Q: The target is the Holliday junction resolvase RecU from Bacillales, possibly a single domain of it: MYKGRAIAFEAKSTENPTRFDLKNIAHHQLDYLEKAEKMGAICFFLIEFSKDKSVFAVPLSVIQSHIRMSHQPKGKKSIPRADFDIYGHLVDQTERAPVDYLIHR

The starting design is an 84-residue minibinder: QSLFNKGFNMSFIGEIKELPPDLSEKELREIINMLAELFRRLKELGRKPSKKEIRKTFKETAKEFSPEEGELFLELLKNFELPQ

This is the structural model for those sequences.
């Protein structure tokens, strides 16, 4: 049941070296990806930290989780760089990291 | 106002309507790598790219990779769409 899936993605860049501000994600951009995911697309963000040119592939679910947490009292309004190292996938540095986290789970 | 430590406001939404049914994990990783390079090149244009510029840049990006990877990426171009 994995054949014929689409990819839908949003690419963004930030000059902040230590965090990605959630306000950089417009509501319509999130809505687009959520609708595509319901149709069975593989959904992710490509987020570049422009100061060091690193790019992370970040599953939609990780972004959604951070947005939910930001709505809590005193919730953080940004994703710290360290969370990209834990929950994201650094693009262009290795060929051995699995990408099944974008498809499944 | 100079909020230069805020995010760069360039954004890019793209969709590939249909992936090959037997796509390997390695091939999917290569597609993601090539999409990241596409974004970097589009960002360097310094303005909102036209559909023609995006397709041209897509083809140029494919040349940065091995012939086999580039052929895969160019095949995806046939199903590549830009939401409005």
């Amino acid at each position: 049941m994995y054949k014929g899936r689409a990819i839908a993605f949003e690419a963004k860049s930030t000059e902040n070296p230590t965090r990605f501000d959630l306000k950089n994600i417009a509501h319509h951009q999130l809505d687009y990806l959520e609708k595509a995911e319901k149709m069975g697309a593989i959904c992710f963000f490509l987020i570049e930290f422009s100061k060091d040119k690193s790019v992370f592939a970040v599953p939609l679910s990780v972004i959604q989780s951070h947005i939910r947490m930001s709505h809590q009292p005193k919730g953080k309004k940004s994703i710290p760089r360290a969370d990209f190292d834990i929950y994201g996938h650094l693009v262009d540095q290795t060929e051995r990291a699995p990408v099944d986290y974008l498809i499944h789970r | 106002q100079s909020l230069f430590n805020k995010g760069f406001n360039m954004s890019f939404i793209g969709e590939i309507k249909e992936l090959p049914p037997d796509l390997s994990e390695k091939e999917l990783r290569e597609i993601i790598n090539m999409l990241a390079e596409l974004f970097r090149r589009l960002k360097e244009l310094g303005r909102k790219p036209s559909k023609k510029e995006i397709r041209k840049t897509f083809k140029e990006t494919a040349k940065e990779f091995s012939p086999e990877e580039g052929e895969l990426f160019l095949e995806l171009l046939k199903n590549f769409e830009l939401p409005q």

Where do the two meet?

A: A binder strand pairs with the target strand spanning I7 to A11, near the target's Y32. The binder's second helix lies across target F9, F44 and V91, reaching the acidic E48 and D92, while a binder loop follows the target's N-terminal residues. Every structure and outcome here is computed, and none is measured.

Q: What does P83→V do, near the binder's C-terminus?

A: It ranks higher and becomes the working design. Proline and valine both rest against target Y32, so the contacts don't explain the gain.

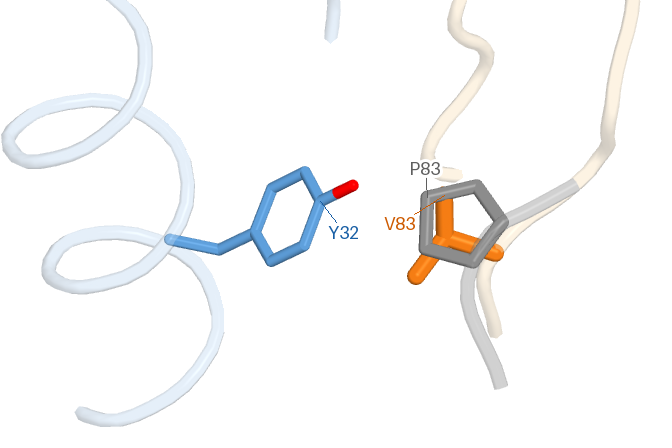
P83→V beside target Y32, with the old side chain gray, the new one orange and target residues blue. Only one of the repeated predictions is pictured each time, with dashes for its possible hydrogen bonds; a bond that most other predictions lack is treated as absent in the text.

Q: What about L19→F, in the loop after the binder's first strand?

A: That is expected to reduce affinity. Leucine packs against target I7 and makes a backbone hydrogen bond to target R5. Phenylalanine loses both and lies along target G4, R5 and A6 in a shifted pose, suggesting that the ring fits poorly.

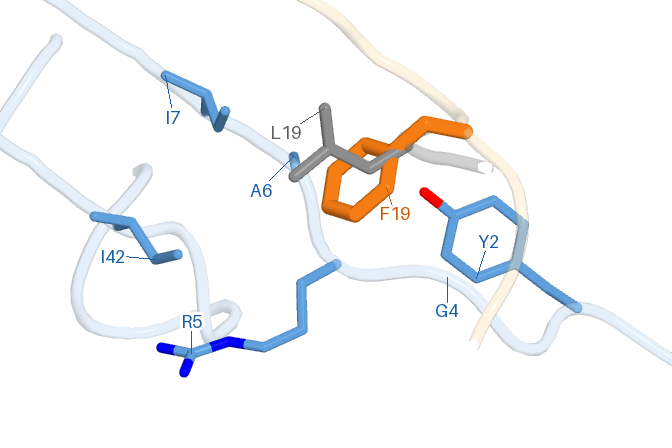
L19→F with target Y2, G4, R5, A6, I7 and I42.

Q: And N33→R, in the second helix?

A: The ranking is about level, so asparagine stays. Either side chain leans on target V91, and the added charge finds no partner.

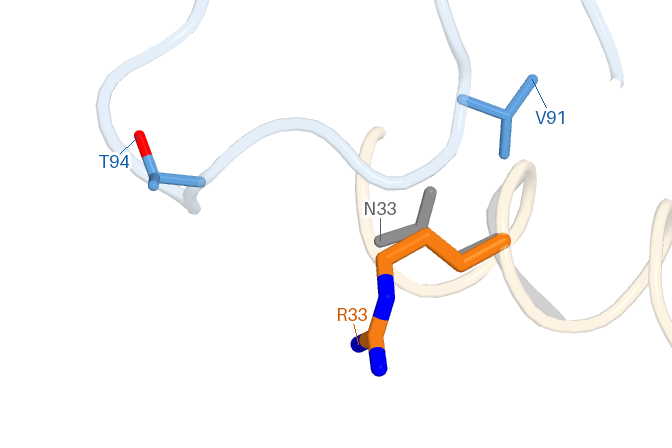
N33→R with target V91 and T94.

Q: How does V83→K compare?

A: It ranks about the same, and valine is retained. Lysine also packs on target Y32, probably because the hydrocarbon part of its side chain can stand in for valine.

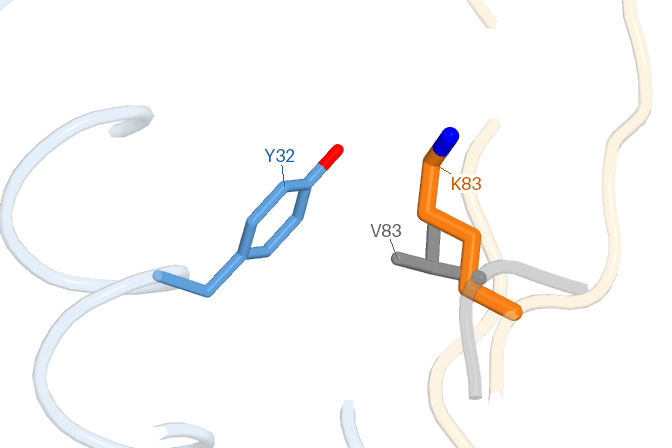
V83→K with target Y32.

Q: What happens with L35→F, in the second helix?

A: The design ranks far lower. Both residues pack against target F9, though binder P21 loses touch with target K3. The ring may be too bulky here, but the contacts alone don't account for so large a drop.

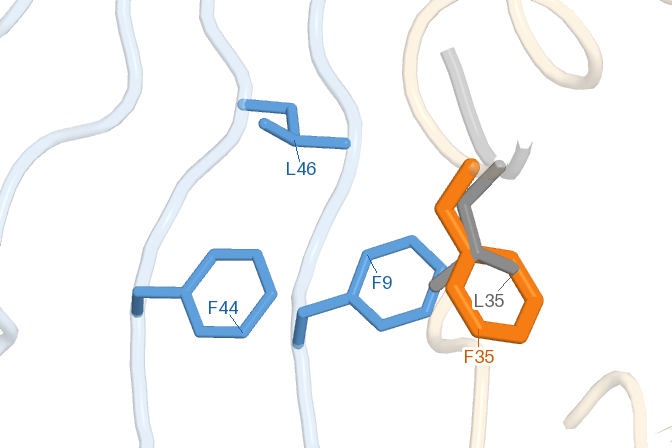
L35→F with target F9, F44 and L46.

Q: And P20→V, in the loop?

A: It ranks much lower, and the binder can no longer be placed on the target with confidence. Proline has no consistent target contact, so its role may be indirect: its ring restricts the backbone and could hold the loop in shape.

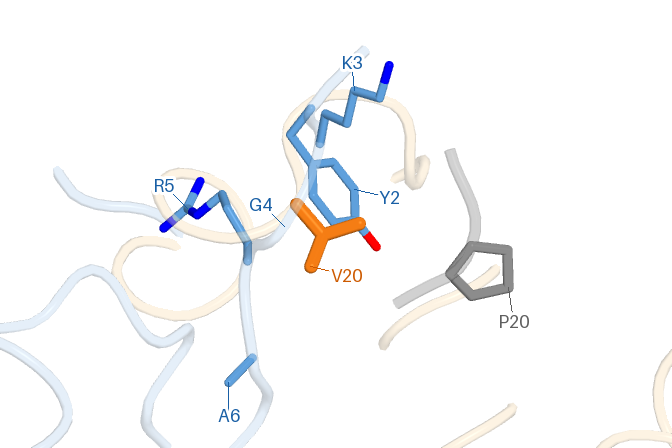
P20→V laid onto the earlier design's pose, with target Y2, K3, G4, R5 and A6.

Q: How does I16→F fare, on the pairing strand?

A: It ranks lower. Phenylalanine keeps isoleucine's backbone hydrogen bond and packing with target I7, and adds target F9. Elsewhere the helix contacts rearrange and binder P21 leaves target K3, so the ring may gain its contact by disturbing the surrounding fit.

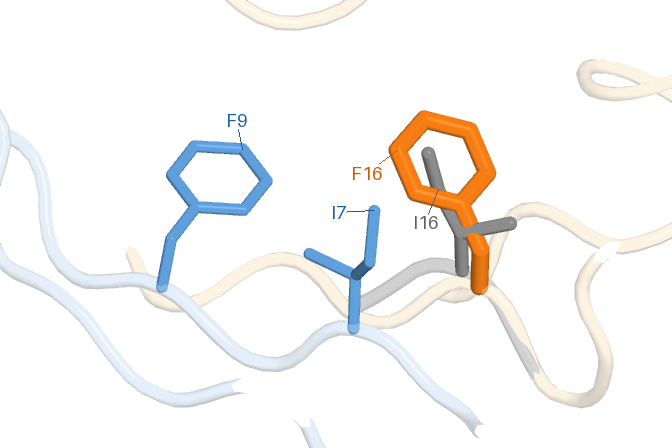
I16→F with target I7 and F9.

Q: What does E37→R do, in the second helix?

A: It is expected to enhance affinity and joins V83 in the working design. Glutamate has no lasting target contact, whereas arginine packs against target D92 and forms a salt bridge with it. Binder A36 now touches D92 too. Swapping a negative charge for a positive one beside this aspartate plausibly explains the gain.

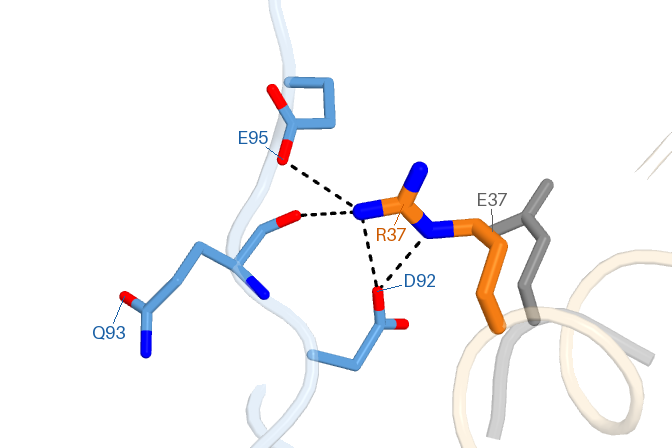
E37→R with target D92, Q93 and E95.

Q: What about L19→Y?

A: A large reduction in affinity is predicted. Leucine's backbone bond to target R5 and its packing on R5 and I7 disappear, and tyrosine only grazes target G4. The pose moves, and binder I16 and A36 lose packing too. As with phenylalanine, an aromatic ring seems to unseat the loop.

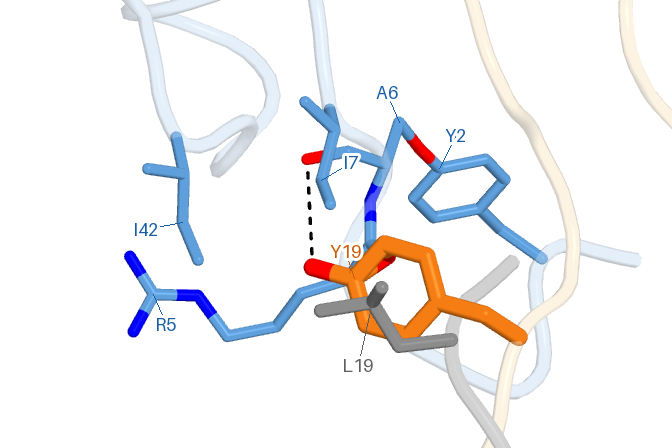
L19→Y with target Y2, R5, A6, I7 and I42.

Q: And L23→V, further along that loop?

A: The ranking is essentially unchanged, and leucine remains. It packs on target Y2, while the shorter valine just brushes target M1 and Y2, so this contact appears to matter little.

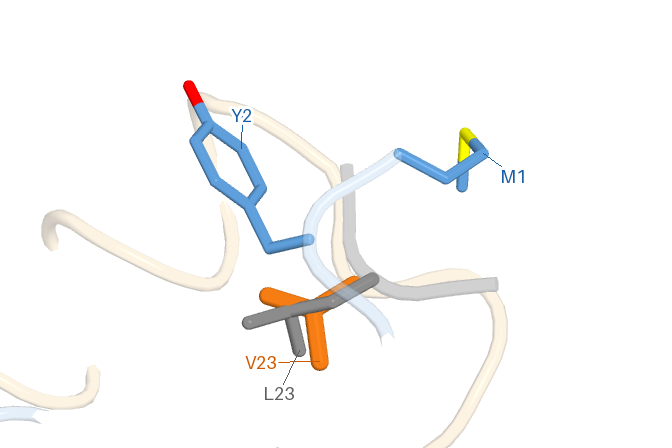
L23→V with target M1 and Y2.

Q: What does I16→F do with R37 in place?

A: Here it ranks far lower. The ring again adds target F9 to the contacts with I7, but binder R37 loses its salt bridge to target D92, and A36 loses D92 as well. Extra bulk on the strand seems to carry through to the helix.

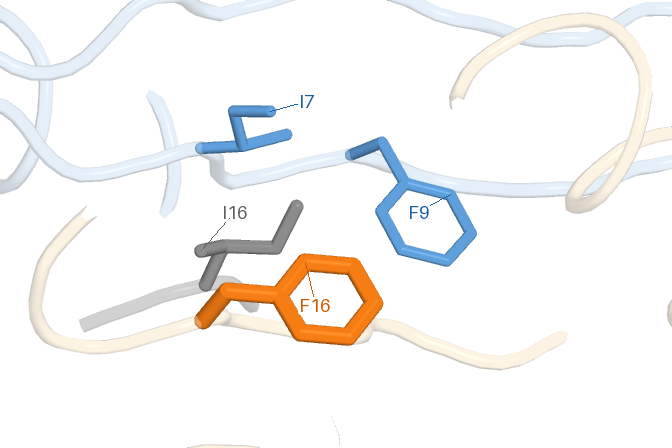
I16→F in the R37 design, with target I7 and F9.

Q: How about I13→Q, on the pairing strand?

A: This ranks higher and enters the working design alongside V83 and R37. Isoleucine packs against target E10, Q29 and Y32. Glutamine gives up Q29, keeps the other two and hydrogen-bonds to E10, so a polar tip probably suits this acidic neighbor. Meanwhile binder I32 gains target V91, and A36 loses target D92.

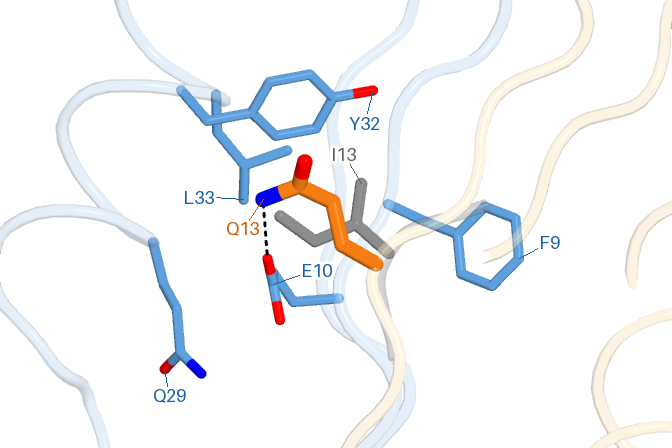
I13→Q with target F9, E10, Q29, Y32 and L33.

Q: And E15→V, on the same strand?

A: Affinity is expected to fall. Glutamate only skims target I7, A8, F9 and Y32, whereas valine packs on A8 and Y32. Binder I32 loses target V91, but the contacts offer no clear reason for the decline.

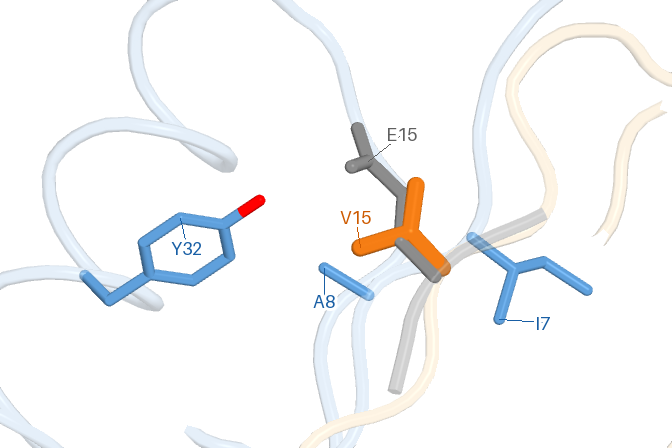
E15→V with target I7, A8 and Y32.

Q: What about M10→F, just before the strand?

A: It ranks lower. Neither side chain does more than graze target A11, K12 and S13, so the ring adds no real packing. Binder R40 gains target V55 and I32 loses target V91, leaving the cause uncertain.

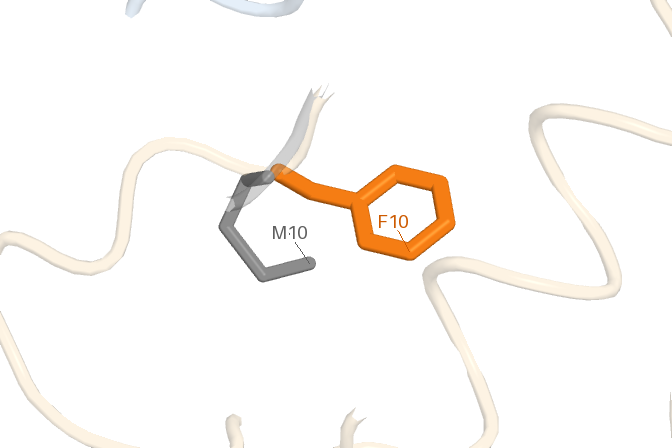
M10→F, with no target residue close enough to be drawn.

Q: How does N33→R fare alongside R37 and Q13?

A: In this setting it ranks lower. Asparagine now hydrogen-bonds to the backbone of target D92, while arginine packs on target V91 and D92 without that bond. The earlier, neutral swap had no such bond to lose, which may explain the difference.

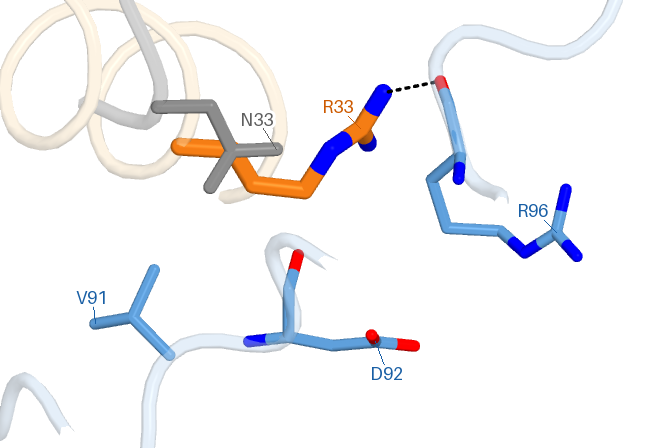
N33→R with target V91, D92 and R96.

Q: And G14→L, within the strand?

A: The mutation is expected to reduce affinity. The backbone bond to target F9 survives and leucine adds packing there, but binder R40 loses its salt bridge to target E48 and I32 leaves target V91. Despite some new contacts elsewhere, a side chain here may crowd the interface.

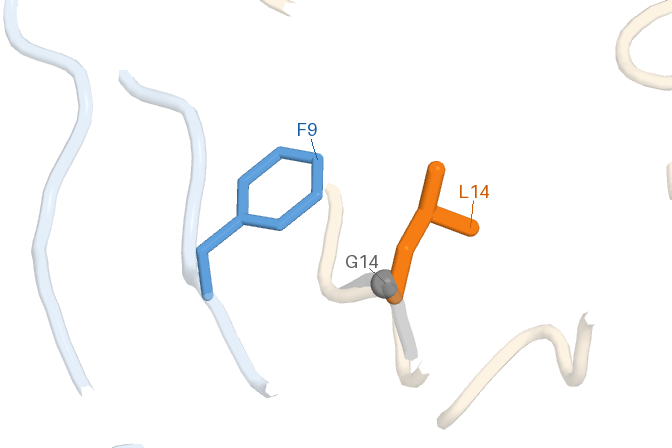
G14→L with target F9.

Q: What does E18→A do, in the loop?

A: It ranks lower. Glutamate lies against target G4, while alanine scarcely reaches target R5, and binder Q13 also stops packing on target E10. The longer side chain may help seat the loop.

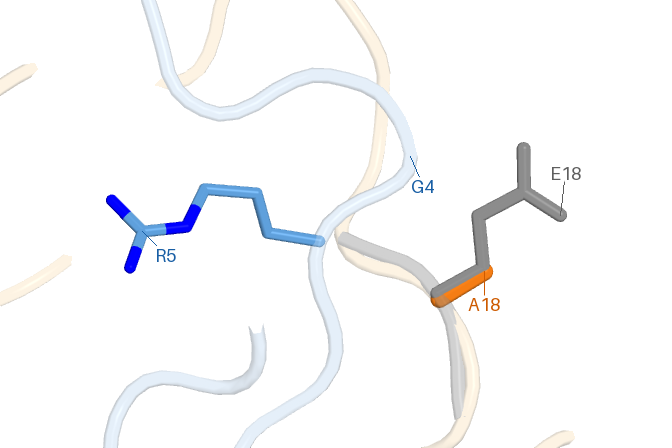
E18→A with target G4 and R5.

Q: Which design is best overall?

A: The one carrying P83→V + E37→R + I13→Q, which ranks far higher than the start and has a confidently predicted interface: QSLFNKGFNMSFQGEIKELPPDLSEKELREIINMLARLFRRLKELGRKPSKKEIRKTFKETAKEFSPEEGELFLELLKNFELVQ

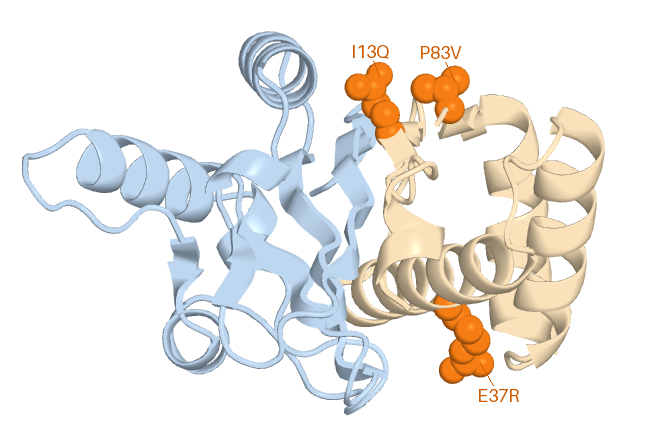
The final complex, with the target pale blue, the binder pale orange and side chains that differ from the start as orange spheres.

Q: What does this target want from a binder?

A: The predictions favor backbone pairing from binder F12, G14, I16 and L19 to target A11, F9, I7 and R5. Around that pairing they prefer glycine at 14 and aliphatic side chains at 16, 19 and 35, against target I7 and F9. Binder I32, F39 and F80 supply further hydrophobic packing, though no mutation tests them.

The target's acidic residues appear to want positive or hydrogen-bonding partners: binder R37 for D92, R40 and K43 for E48, and Q13 for E10, with N33 bonding to the D92 backbone. The predictions also favor keeping binder M10, E15, E18 and P20. There is more latitude at 83, where valine or lysine serves, and at 23, which accepts leucine or valine.

The main things to avoid are aromatic rings at 16, 19 and 35, bulk at 14, and replacing the loop proline at 20 with valine. In these models, an added contact is often not worth disturbing the fit around it.